# Designing a minibinder against the response regulator DivK

The target is the polar-differentiation response regulator DivK from Bacteroidota, possibly a single domain of it.

Target sequence: MNYSGKTALIADDDNYSAYLLSALLKRIGFDSIIVENGIQAVDTCRQHPEISLIMMDLSMPEMNGIEATKVIKSFMPEITIIAQTAYSIFGDKEKTIEAGCNAYLSKPIDKDELYAAIDRLIK

Starting binder sequence: DLREKKRKLAEELIRQLVPDSDGGEEKFEEILEQLDSKLDEKIEIAEESGVDDPKASMQVFVEMVMEQIDEALQ

Co-folded model of the target and the binder:
């Protein structure tokens, strides 16, 4: 897998989680922008149309990830958004799909699950 | 404890990126021992680079750990 030249947005307010993701994505060629809340995620997407992947934490402060996903999809409908969740409750999965997320992953993020999702979703 | 968070992150990166098959377990332990022996030094370098910004310190630390992992896997 080699995604050199692609940029990911990591929307996650936990430094451990955000920097783990950044390192795993860098290993397959992504540069990353890290933001800490949904408002920053929306603003960054408006300023960076080259973003091709979003790793969205669903429970960020100020604007939760579900709300941020809906807003981002309204102006970037083809963007790939992978949700991150602390646990996989059946209802949360349905809400992420309804908001427009293309996949979801349980924290802590596993490299093989992350790469499989990206390989399926990003050309 | 910031130091403990850096250690846990480094261990997780090694666990995720060092293959388990064909001597991977032996390689994992080797890299972990090398990390342990130099952990204080790496933390100090990272803190000097990010004196006023804990996120910059974390980024520098991760870069040094990833470089060590890549060197060990070559």
């Amino acid at each position: 897998m080699n995604y050199s030249g692609k940029t990911a947005l990591i929307a996650d307010d936990d430094n451990y989680s955000a920097y783990l993701l950044s390192a795993l994505l860098k290993r397959i060629g992504f540069d990353s922008i890290i933001v800490e809340n949904g408002i920053q995620a929306v603003d960054t997407c408006r300023q960076h149309p080259e973003i091709s992947l979003i790793m969205m934490d669903l429970s960020m402060p100020e604007m939760n990830g579900i709300e941020a996903t809906k807003v981002i999809k309204s102006f970037m409908p083809e963007i790939t958004i992978i949700a991150q969740t602390a646990y996989s409750i059946f209802g949360d999965k349905e809400k992420t799909i309804e908001a427009g997320c293309n996949a979801y992953l349980s924290k802590p993020i596993d490299k093989d699950e992350l790469y499989a999702a990206i390989d399926r979703l990003i050309k | 404890d910031l130091r403990e968070k850096k250690r846990k992150l480094a261990e997780e990166l090694i666990r995720q990126l060092v293959p388990d098959s064909d001597g991977g377990e032996e390689k994992f332990e080797e890299i972990l021992e090398q990390l342990d022996s130099k952990l204080d030094e790496k933390i100090e370098i990272a803190e000097e680079s990010g004196v006023d910004d804990p996120k910059a310190s974390m980024q520098v630390f991760v870069e040094m750990v990833m470089e060590q992992i890549d060197e060990a896997l070559q």

Every structure and every verdict on binding here comes from computation rather than experiment.

## The binder's first and third helices

What happens when the starting binder takes Leu17His and Lys55Arg?

The modelled interaction stays about the same. In helix 1, His17 keeps leucine's contact with the target's Arg27 but not with Lys111. In helix 3, Arg55 preserves the salt bridge to the target's Glu36 and hydrogen-bonds to the Ile34 backbone, where position 55 previously bonded to Tyr19. The starting design remains the template, meaning the best design so far.

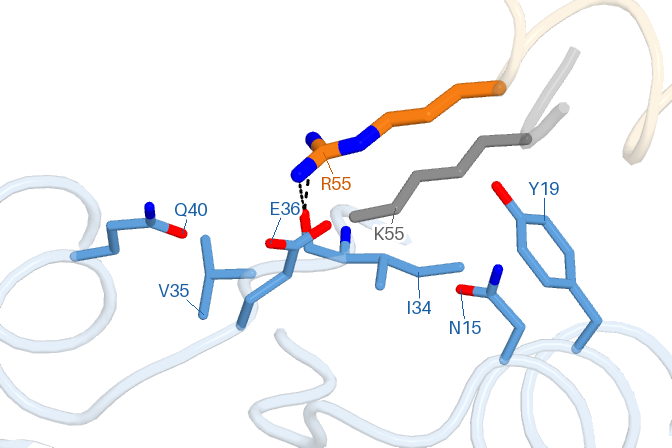
Lys55Arg near the target's Tyr19, Ile34 and Glu36, with the old side chain gray, the new one orange and target residues blue. These views use one predicted model apiece and draw its polar contacts as dashes; the discussion ignores those that don't recur across predictions.

How do Lys8Arg and Leu13Met fare?

They leave the modelled interaction essentially level, and neither is kept. Either side chain at position 8 only grazes the target's Tyr16. Leu13 rests against the target's Leu20 and Ala23, while the more flexible methionine holds only Ala23.

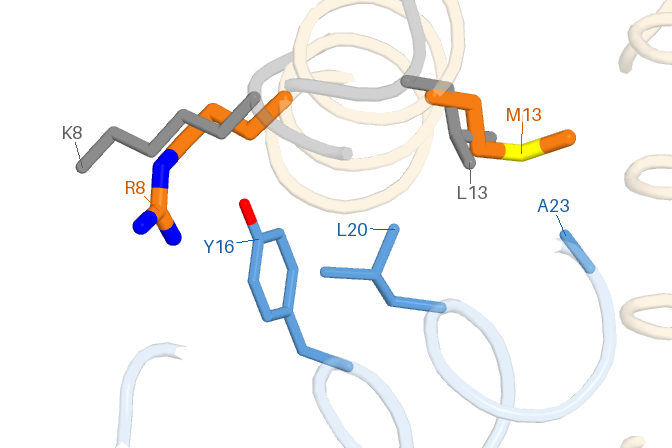
Leu13Met and Lys8Arg with the target's Tyr16, Leu20 and Ala23.

What about Leu17Asp with Lys55Tyr?

The modelled interaction gets much weaker, and the template stands. Asp17 replaces leucine's packing against the target's Arg27 and Lys111 with salt bridges to both, while Tyr55 loses lysine's hold on Tyr19 and Glu36. Exposed salt bridges may not repay the cost of stripping water from their charges, but either change could be responsible.

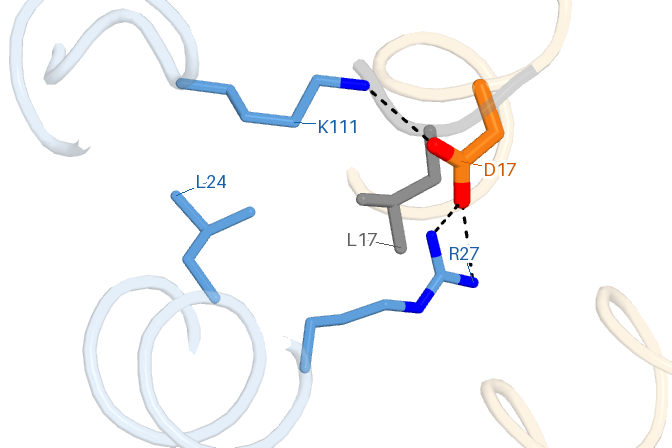
Leu17Asp beside the target's Leu24, Arg27 and Lys111.

What do Leu17Phe and Asp70Trp do?

This variant weakens the modelled interaction and is dropped. Phe17 retains leucine's contacts and adds the target's Leu24. In helix 3, Trp70 lies against the target's Arg27, with which aspartate formed a salt bridge. The added packing may not cover the loss of that charge pair.

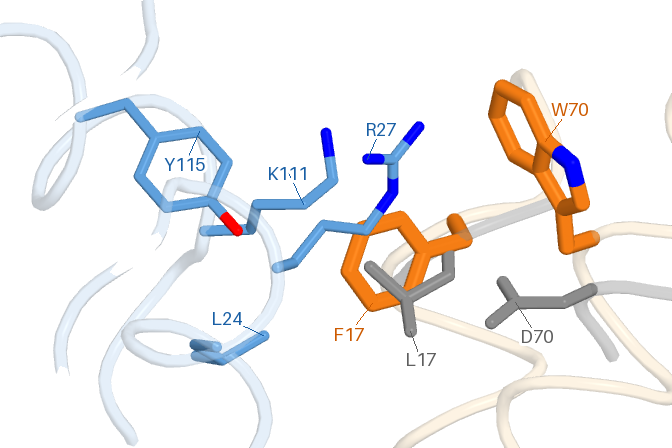
Leu17Phe and Asp70Trp with the target's Leu24, Arg27, Lys111 and Tyr115.

How does helix 3 respond to Gln59Arg, Val62Ile and Met64Gln?

The modelled interaction gets stronger, making this variant the template. Valine only brushes the target's Tyr19 and Ala23, whereas Ile62, one carbon larger, settles against Tyr19. Arg59 gives up glutamine's contact with that ring, position 64 stays off the interface, and the binder's Lys55 loses its bonds to Tyr19 and Glu36. Closer hydrophobic packing is a plausible cause, though no change is tested alone.

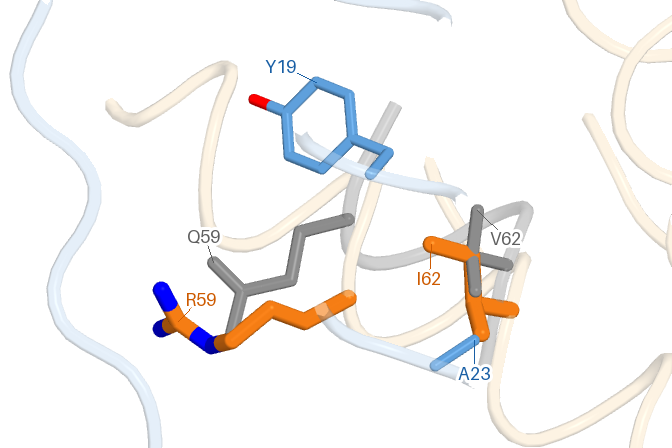
Val62Ile and Gln59Arg near the target's Tyr19 and Ala23.

What comes of Glu12Arg and Lys55Phe?

A much weaker modelled interaction rules them out. Arg12 touches the target's Leu20, as glutamate does, and also reaches Pro108. Phe55 leans on the target's Tyr19, which lysine hardly meets in this template. The contacts do not explain the drop, although the changes reverse one charge and remove another.

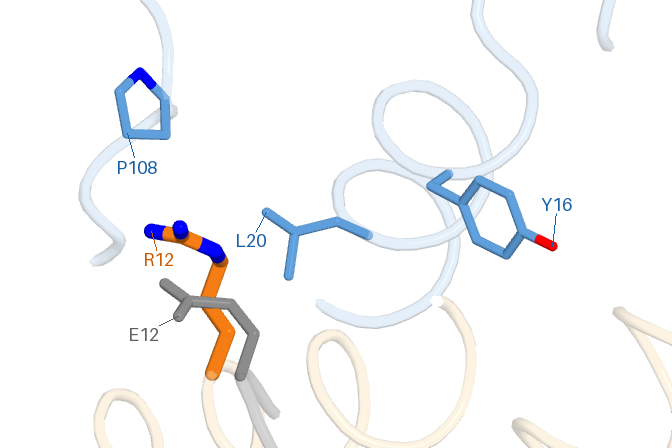
Glu12Arg with the target's Tyr16, Leu20 and Pro108.

## Around the target's Tyr16, Tyr19 and Leu20

What is the effect of Leu13Pro with Met58Asp?

The modelled interaction becomes far weaker, with no reliable placement of the binder, so both are discarded. In the template, Leu13 covers the target's Leu20 and Ala23, and Met58 meets Tyr19. Proline tends to disrupt a helix and aspartate is a poor partner for an aromatic face, so both are suspect.

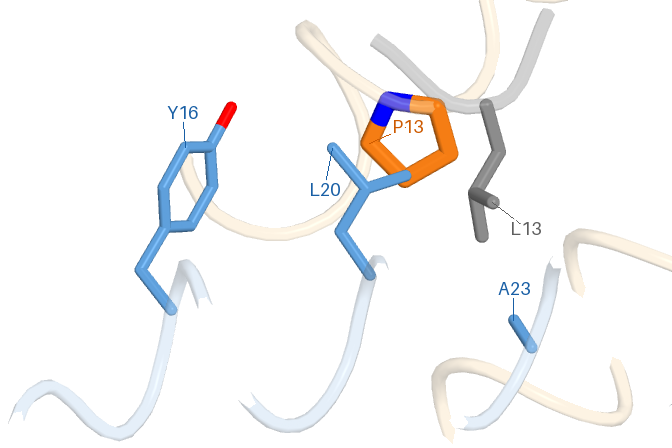
Leu13Pro beside the target's Tyr16, Leu20 and Ala23.

And Leu9Val with Ala46Ile?

Together they greatly weaken the modelled interaction and are left behind. Leu9 spans the target's Tyr16 and Leu20, but the shorter valine reaches only Tyr16. Position 46, in helix 2, has no lasting target contact either way, so any harm from its added bulk would probably come through the binder's own fold.

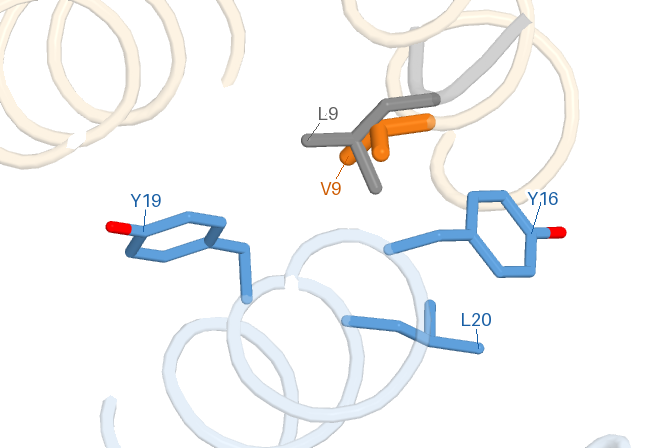
Leu9Val with the target's Tyr16, Tyr19 and Leu20.

Where do Leu9Tyr, Met58Val and Asp70Lys lead?

They lead to a much weaker modelled interaction, and the template is unchanged. The binder shifts. Tyr9 keeps leucine's partners and hydrogen-bonds to the target's Asp14, while Val58 touches Asn15 and Tyr16 as well as Tyr19. However, the binder's Leu13 leaves the target's Ala23, and Lys70 forfeits the salt bridge to Arg27. Putting a positive charge where that arginine had a negative partner may contribute.

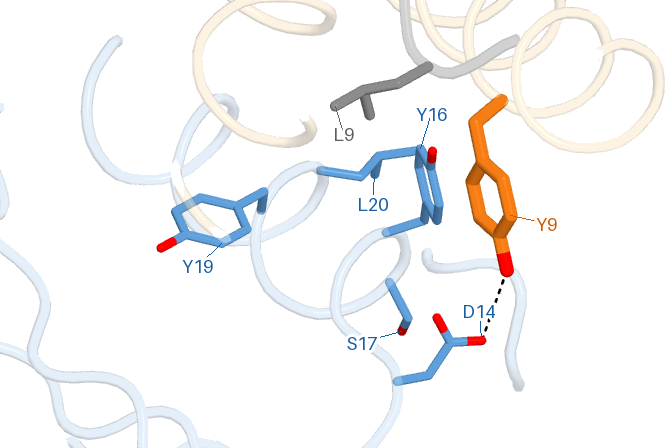
Leu9Tyr among the target's Asp14, Tyr16, Tyr19 and Leu20.

What happens with Leu9Met and Leu13Met?

The modelled interaction weakens sharply, and the pair is rejected. Both methionines contact only the target's Tyr16, abandoning the leucines' coverage of Leu20 and Ala23. The binder moves, and its Gln16 lets go of the target's Lys111. Since Leu13Met was tolerated on the earlier template, position 9 or the combination is the likelier cause.

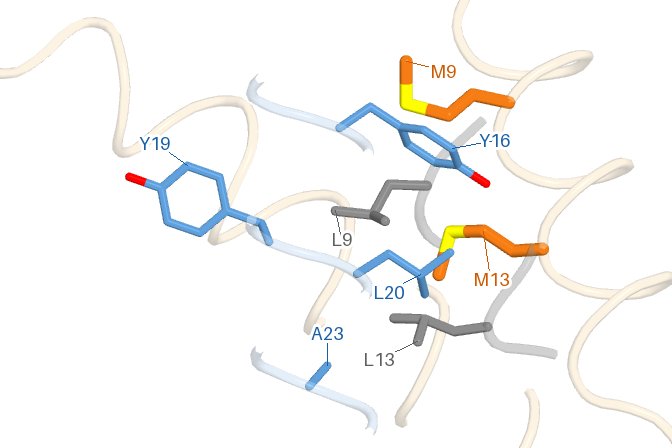
Leu13Met and Leu9Met with the target's Tyr16, Tyr19, Leu20 and Ala23.

## From the target's Leu24 to its Ile109–Asp112 stretch

How does the binder take Leu9Ala, Gln16Trp and Leu17Phe?

Its modelled interaction gets far weaker, so none is adopted. Ala9 still touches the target's Tyr16 and Leu20, and Phe17 again adds Leu24. Trp16 lies against the target's Leu20, Leu24 and Lys111, but loses glutamine's hydrogen bonds to the backbone of Ile109 and Lys111. Those bonds may be worth more than extra hydrophobic surface.

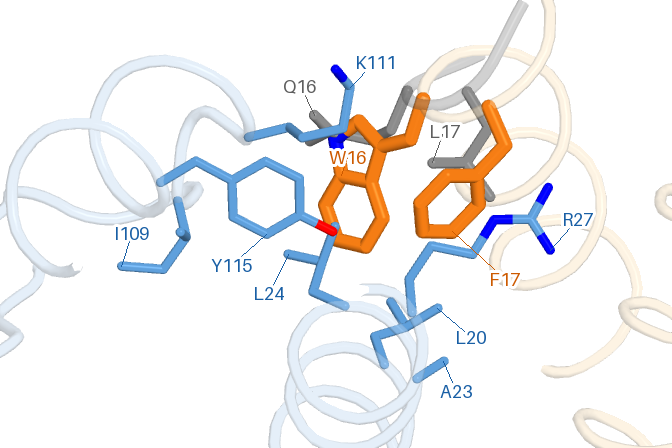
Gln16Trp and Leu17Phe near the target's Leu20, Leu24, Arg27, Ile109 and Lys111.

What about Gln16Met with Leu17Phe?

Here too the modelled interaction is much weaker, and the template holds. Met16 swaps the backbone hydrogen bonds for packing against the target's Leu20 and Leu24, while Phe17 contacts Leu24, Arg27 and Lys111. The binder slides, taking its Leu9, Glu12 and Leu13 off the target's Leu20. Glutamine may fix the position of helix 1, though Phe17 accompanies both of its replacements and could share the blame.

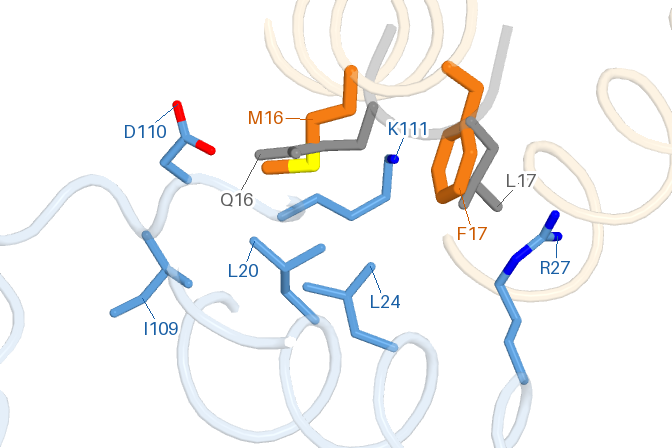
Gln16Met and Leu17Phe with the target's Leu20, Leu24, Arg27, Ile109 and Lys111.

What follows from Leu9Ile and Leu17Arg?

The modelled interaction weakens greatly, no dependable binding arrangement emerges, and the variant is set aside. Isoleucine branches closer to the backbone than leucine and may fit the target's Tyr16 and Leu20 less well. Arg17 would bring a positive charge to where leucine meets the target's positive Arg27 and Lys111. Without a trustworthy structure, both explanations are tentative.

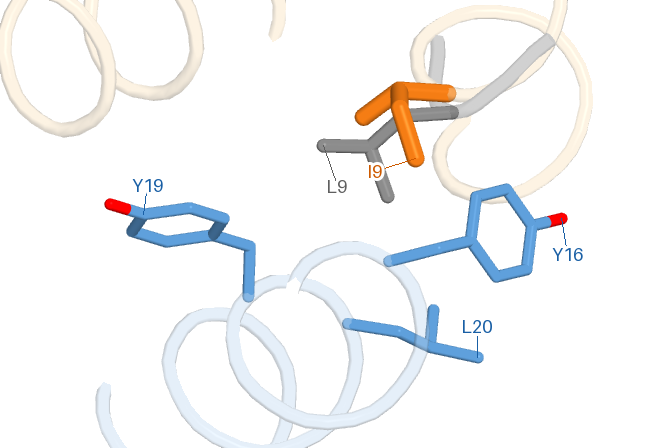
Leu9Ile, laid onto the earlier design's pose, beside the target's Tyr16, Tyr19 and Leu20.

What do Pro19Lys and Met66Phe bring?

They strengthen the modelled interaction, and this variant becomes the template. At the end of helix 1, where proline has no stable contact, Lys19 forms salt bridges with the target's Asp110 and Asp112. The binder's neighboring Asp20 now pairs with the target's Lys111, although it also sits near the like-charged Asp112.

In helix 3, Phe66 extends methionine's contact with the target's Arg27 to Ala23 and Lys26, while the binder's Ile62 leaves Tyr19. Both charge matching and a broad ring against the target's long side chains could help, and their shares cannot be separated.

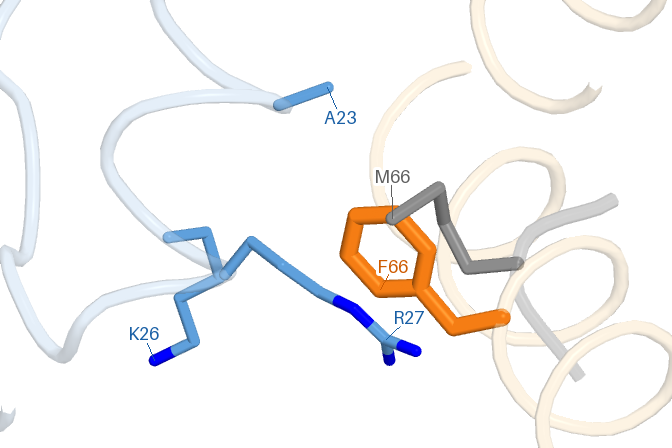
Met66Phe against the target's Ala23, Lys26 and Arg27.

## The rim of the interface and the target's two tyrosines

How do Lys8Arg, Glu47Arg and Lys55Arg compare with this template?

The modelled interaction is about as strong as before, so they are not retained. Arg8 meets the target's Tyr16 just as lysine does, and position 47 in helix 2 stays clear of the target. Arg55 keeps lysine's hydrogen bond to the target's Ile34 backbone, adding packing with Tyr19 and Ile34 and a salt bridge to Glu36.

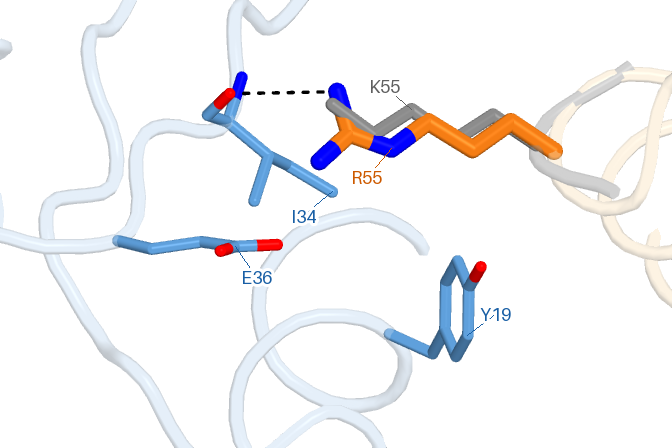
Lys55Arg with the target's Tyr19, Ile34 and Glu36.

And Lys8Arg with Lys55Arg, leaving Glu47 in place?

Again the modelled interaction hardly moves, and the template stays. Both arginines make the same contacts as in the previous variant, which suggests that Glu47Arg matters little. Arg55's extra contacts bring no clear benefit, perhaps because pinning down a flexible, exposed side chain costs about as much as it yields.

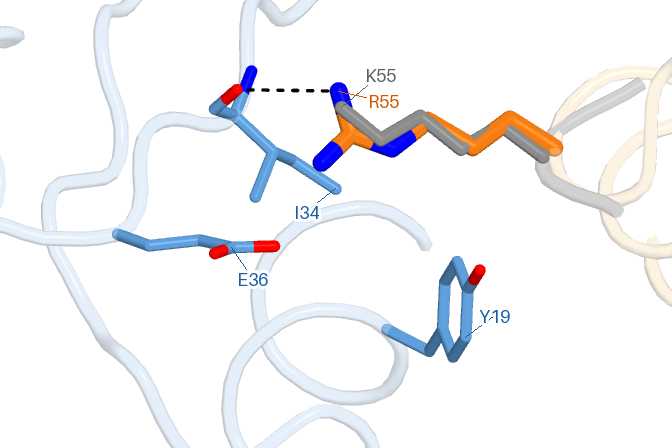
Lys55Arg beside the target's Tyr19, Ile34 and Glu36.

What happens when Lys5Leu accompanies Lys8Arg?

The modelled interaction gets stronger, and both changes enter the template. Lys5, early in helix 1, has no persistent target contact, but leucine nestles against the target's Tyr16 and Tyr19. Arg8 maintains its position's contact with Tyr16, while the binder's Leu9 gives that ring up. Because earlier variants with Lys8Arg came out level, the gain probably comes from leucine covering the aromatic surface.

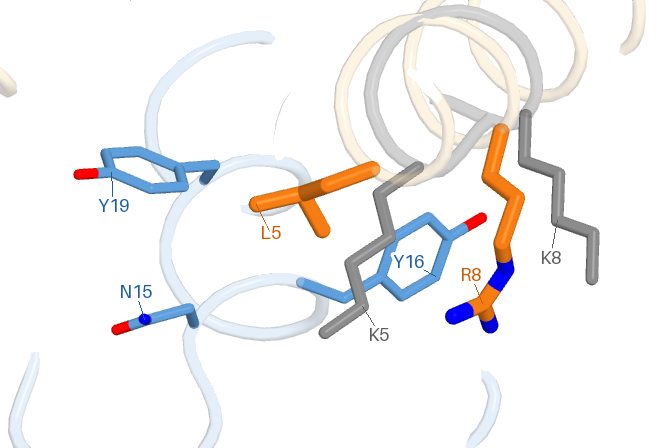
Lys5Leu and Lys8Arg near the target's Asn15, Tyr16 and Tyr19.

What is the result of Ala46Ile with Lys55Arg?

A far weaker modelled interaction keeps both out of the template. Arg55 trades the hydrogen bond to the target's Ile34 backbone for a salt bridge with Glu36, and Ile46 still makes no firm target contact. Lys55Arg was tolerated before, whereas both variants with Ala46Ile fall steeply. This points to an indirect effect, possibly crowding between the binder's helices.

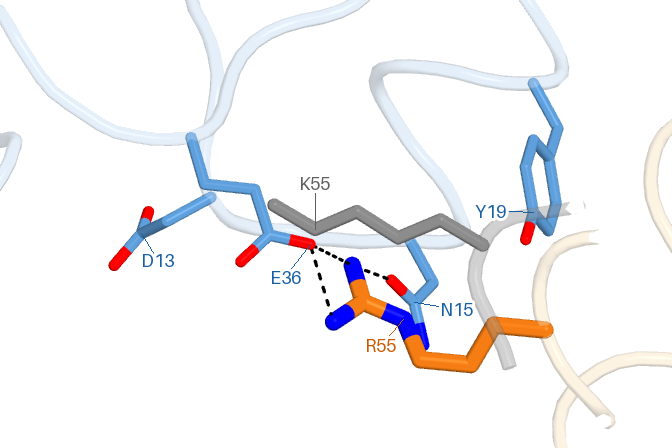
Lys55Arg, with the old binder laid onto the new pose, near the target's Asp13, Asn15, Tyr19 and Glu36.

How do Leu5Ile, Leu17Ser and Met58Trp fare?

The modelled interaction is roughly unchanged, and the template remains. Ile5 keeps the target's Tyr16 but loses Tyr19, Ser17 drops leucine's contacts with Arg27 and Lys111, and Trp58 takes methionine's place on Tyr19. Meanwhile, the binder's Leu9 and Ile62 regain the target's Tyr16 and Tyr19, respectively. Gains may offset losses, or the packing at position 17 may be dispensable.

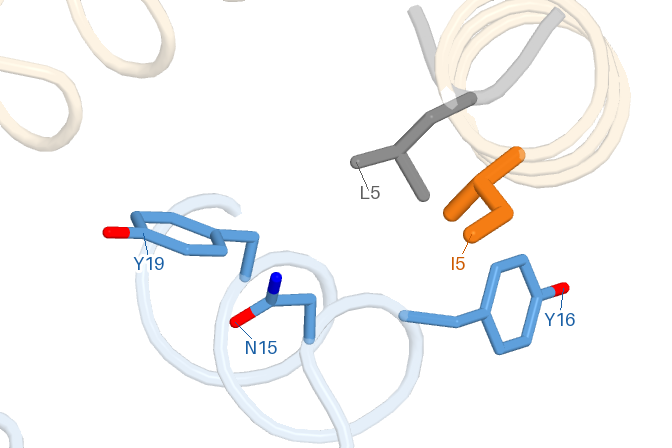
Leu5Ile with the target's Asn15, Tyr16 and Tyr19.

## The interface as a whole

Which design is best overall?

It is the template carrying Lys5Leu, Lys8Arg, Pro19Lys, Gln59Arg, Val62Ile, Met64Gln and Met66Phe. Its modelled interaction is much stronger than that of the starting binder, and its interface is predicted with confidence.

Final binder sequence: DLRELKRRLAEELIRQLVKDSDGGEEKFEEILEQLDSKLDEKIEIAEESGVDDPKASMRVFIEQVFEQIDEALQ

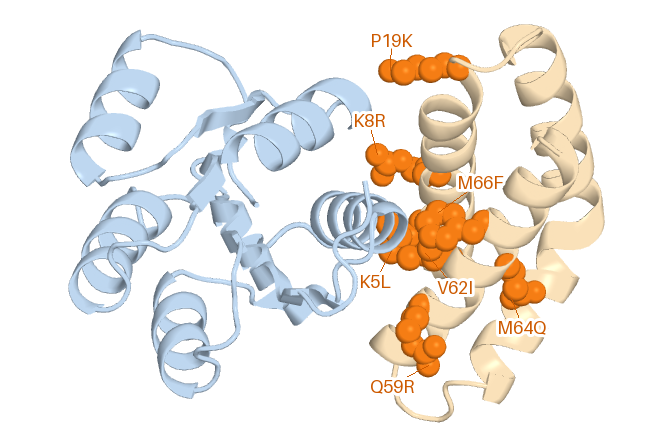
The whole final complex, with the target pale blue, the binder pale orange and side chains that differ from the start as orange spheres.

What does this target want from a binder?

The predictions favor hydrophobic coverage of the target helix bearing Tyr16, Tyr19, Leu20, Ala23 and Leu24. The binder supplies it through Leu5, Leu9 and Leu13 in helix 1 and Met58, Ile62 and Phe66 in helix 3. Leucine looks especially suitable at position 9, where every replacement belongs to a variant with much weaker predicted binding, though always alongside other changes.

Around that core, the models favor matched polar groups: Gln16 for the target's Ile109 and Lys111 backbone, Lys19 for Asp110 and Asp112, Asp20 for Lys111, and Asp70 for Arg27. Lysine and arginine serve about equally at binder positions 8 and 55.

With the caution that these changes come in combinations, the predictions argue against proline at binder position 13, a hydrophobic residue at 16, a charge or phenylalanine at 17, extra bulk at 46, an aromatic ring at 55, and the loss of the negative charge at 12 or 70.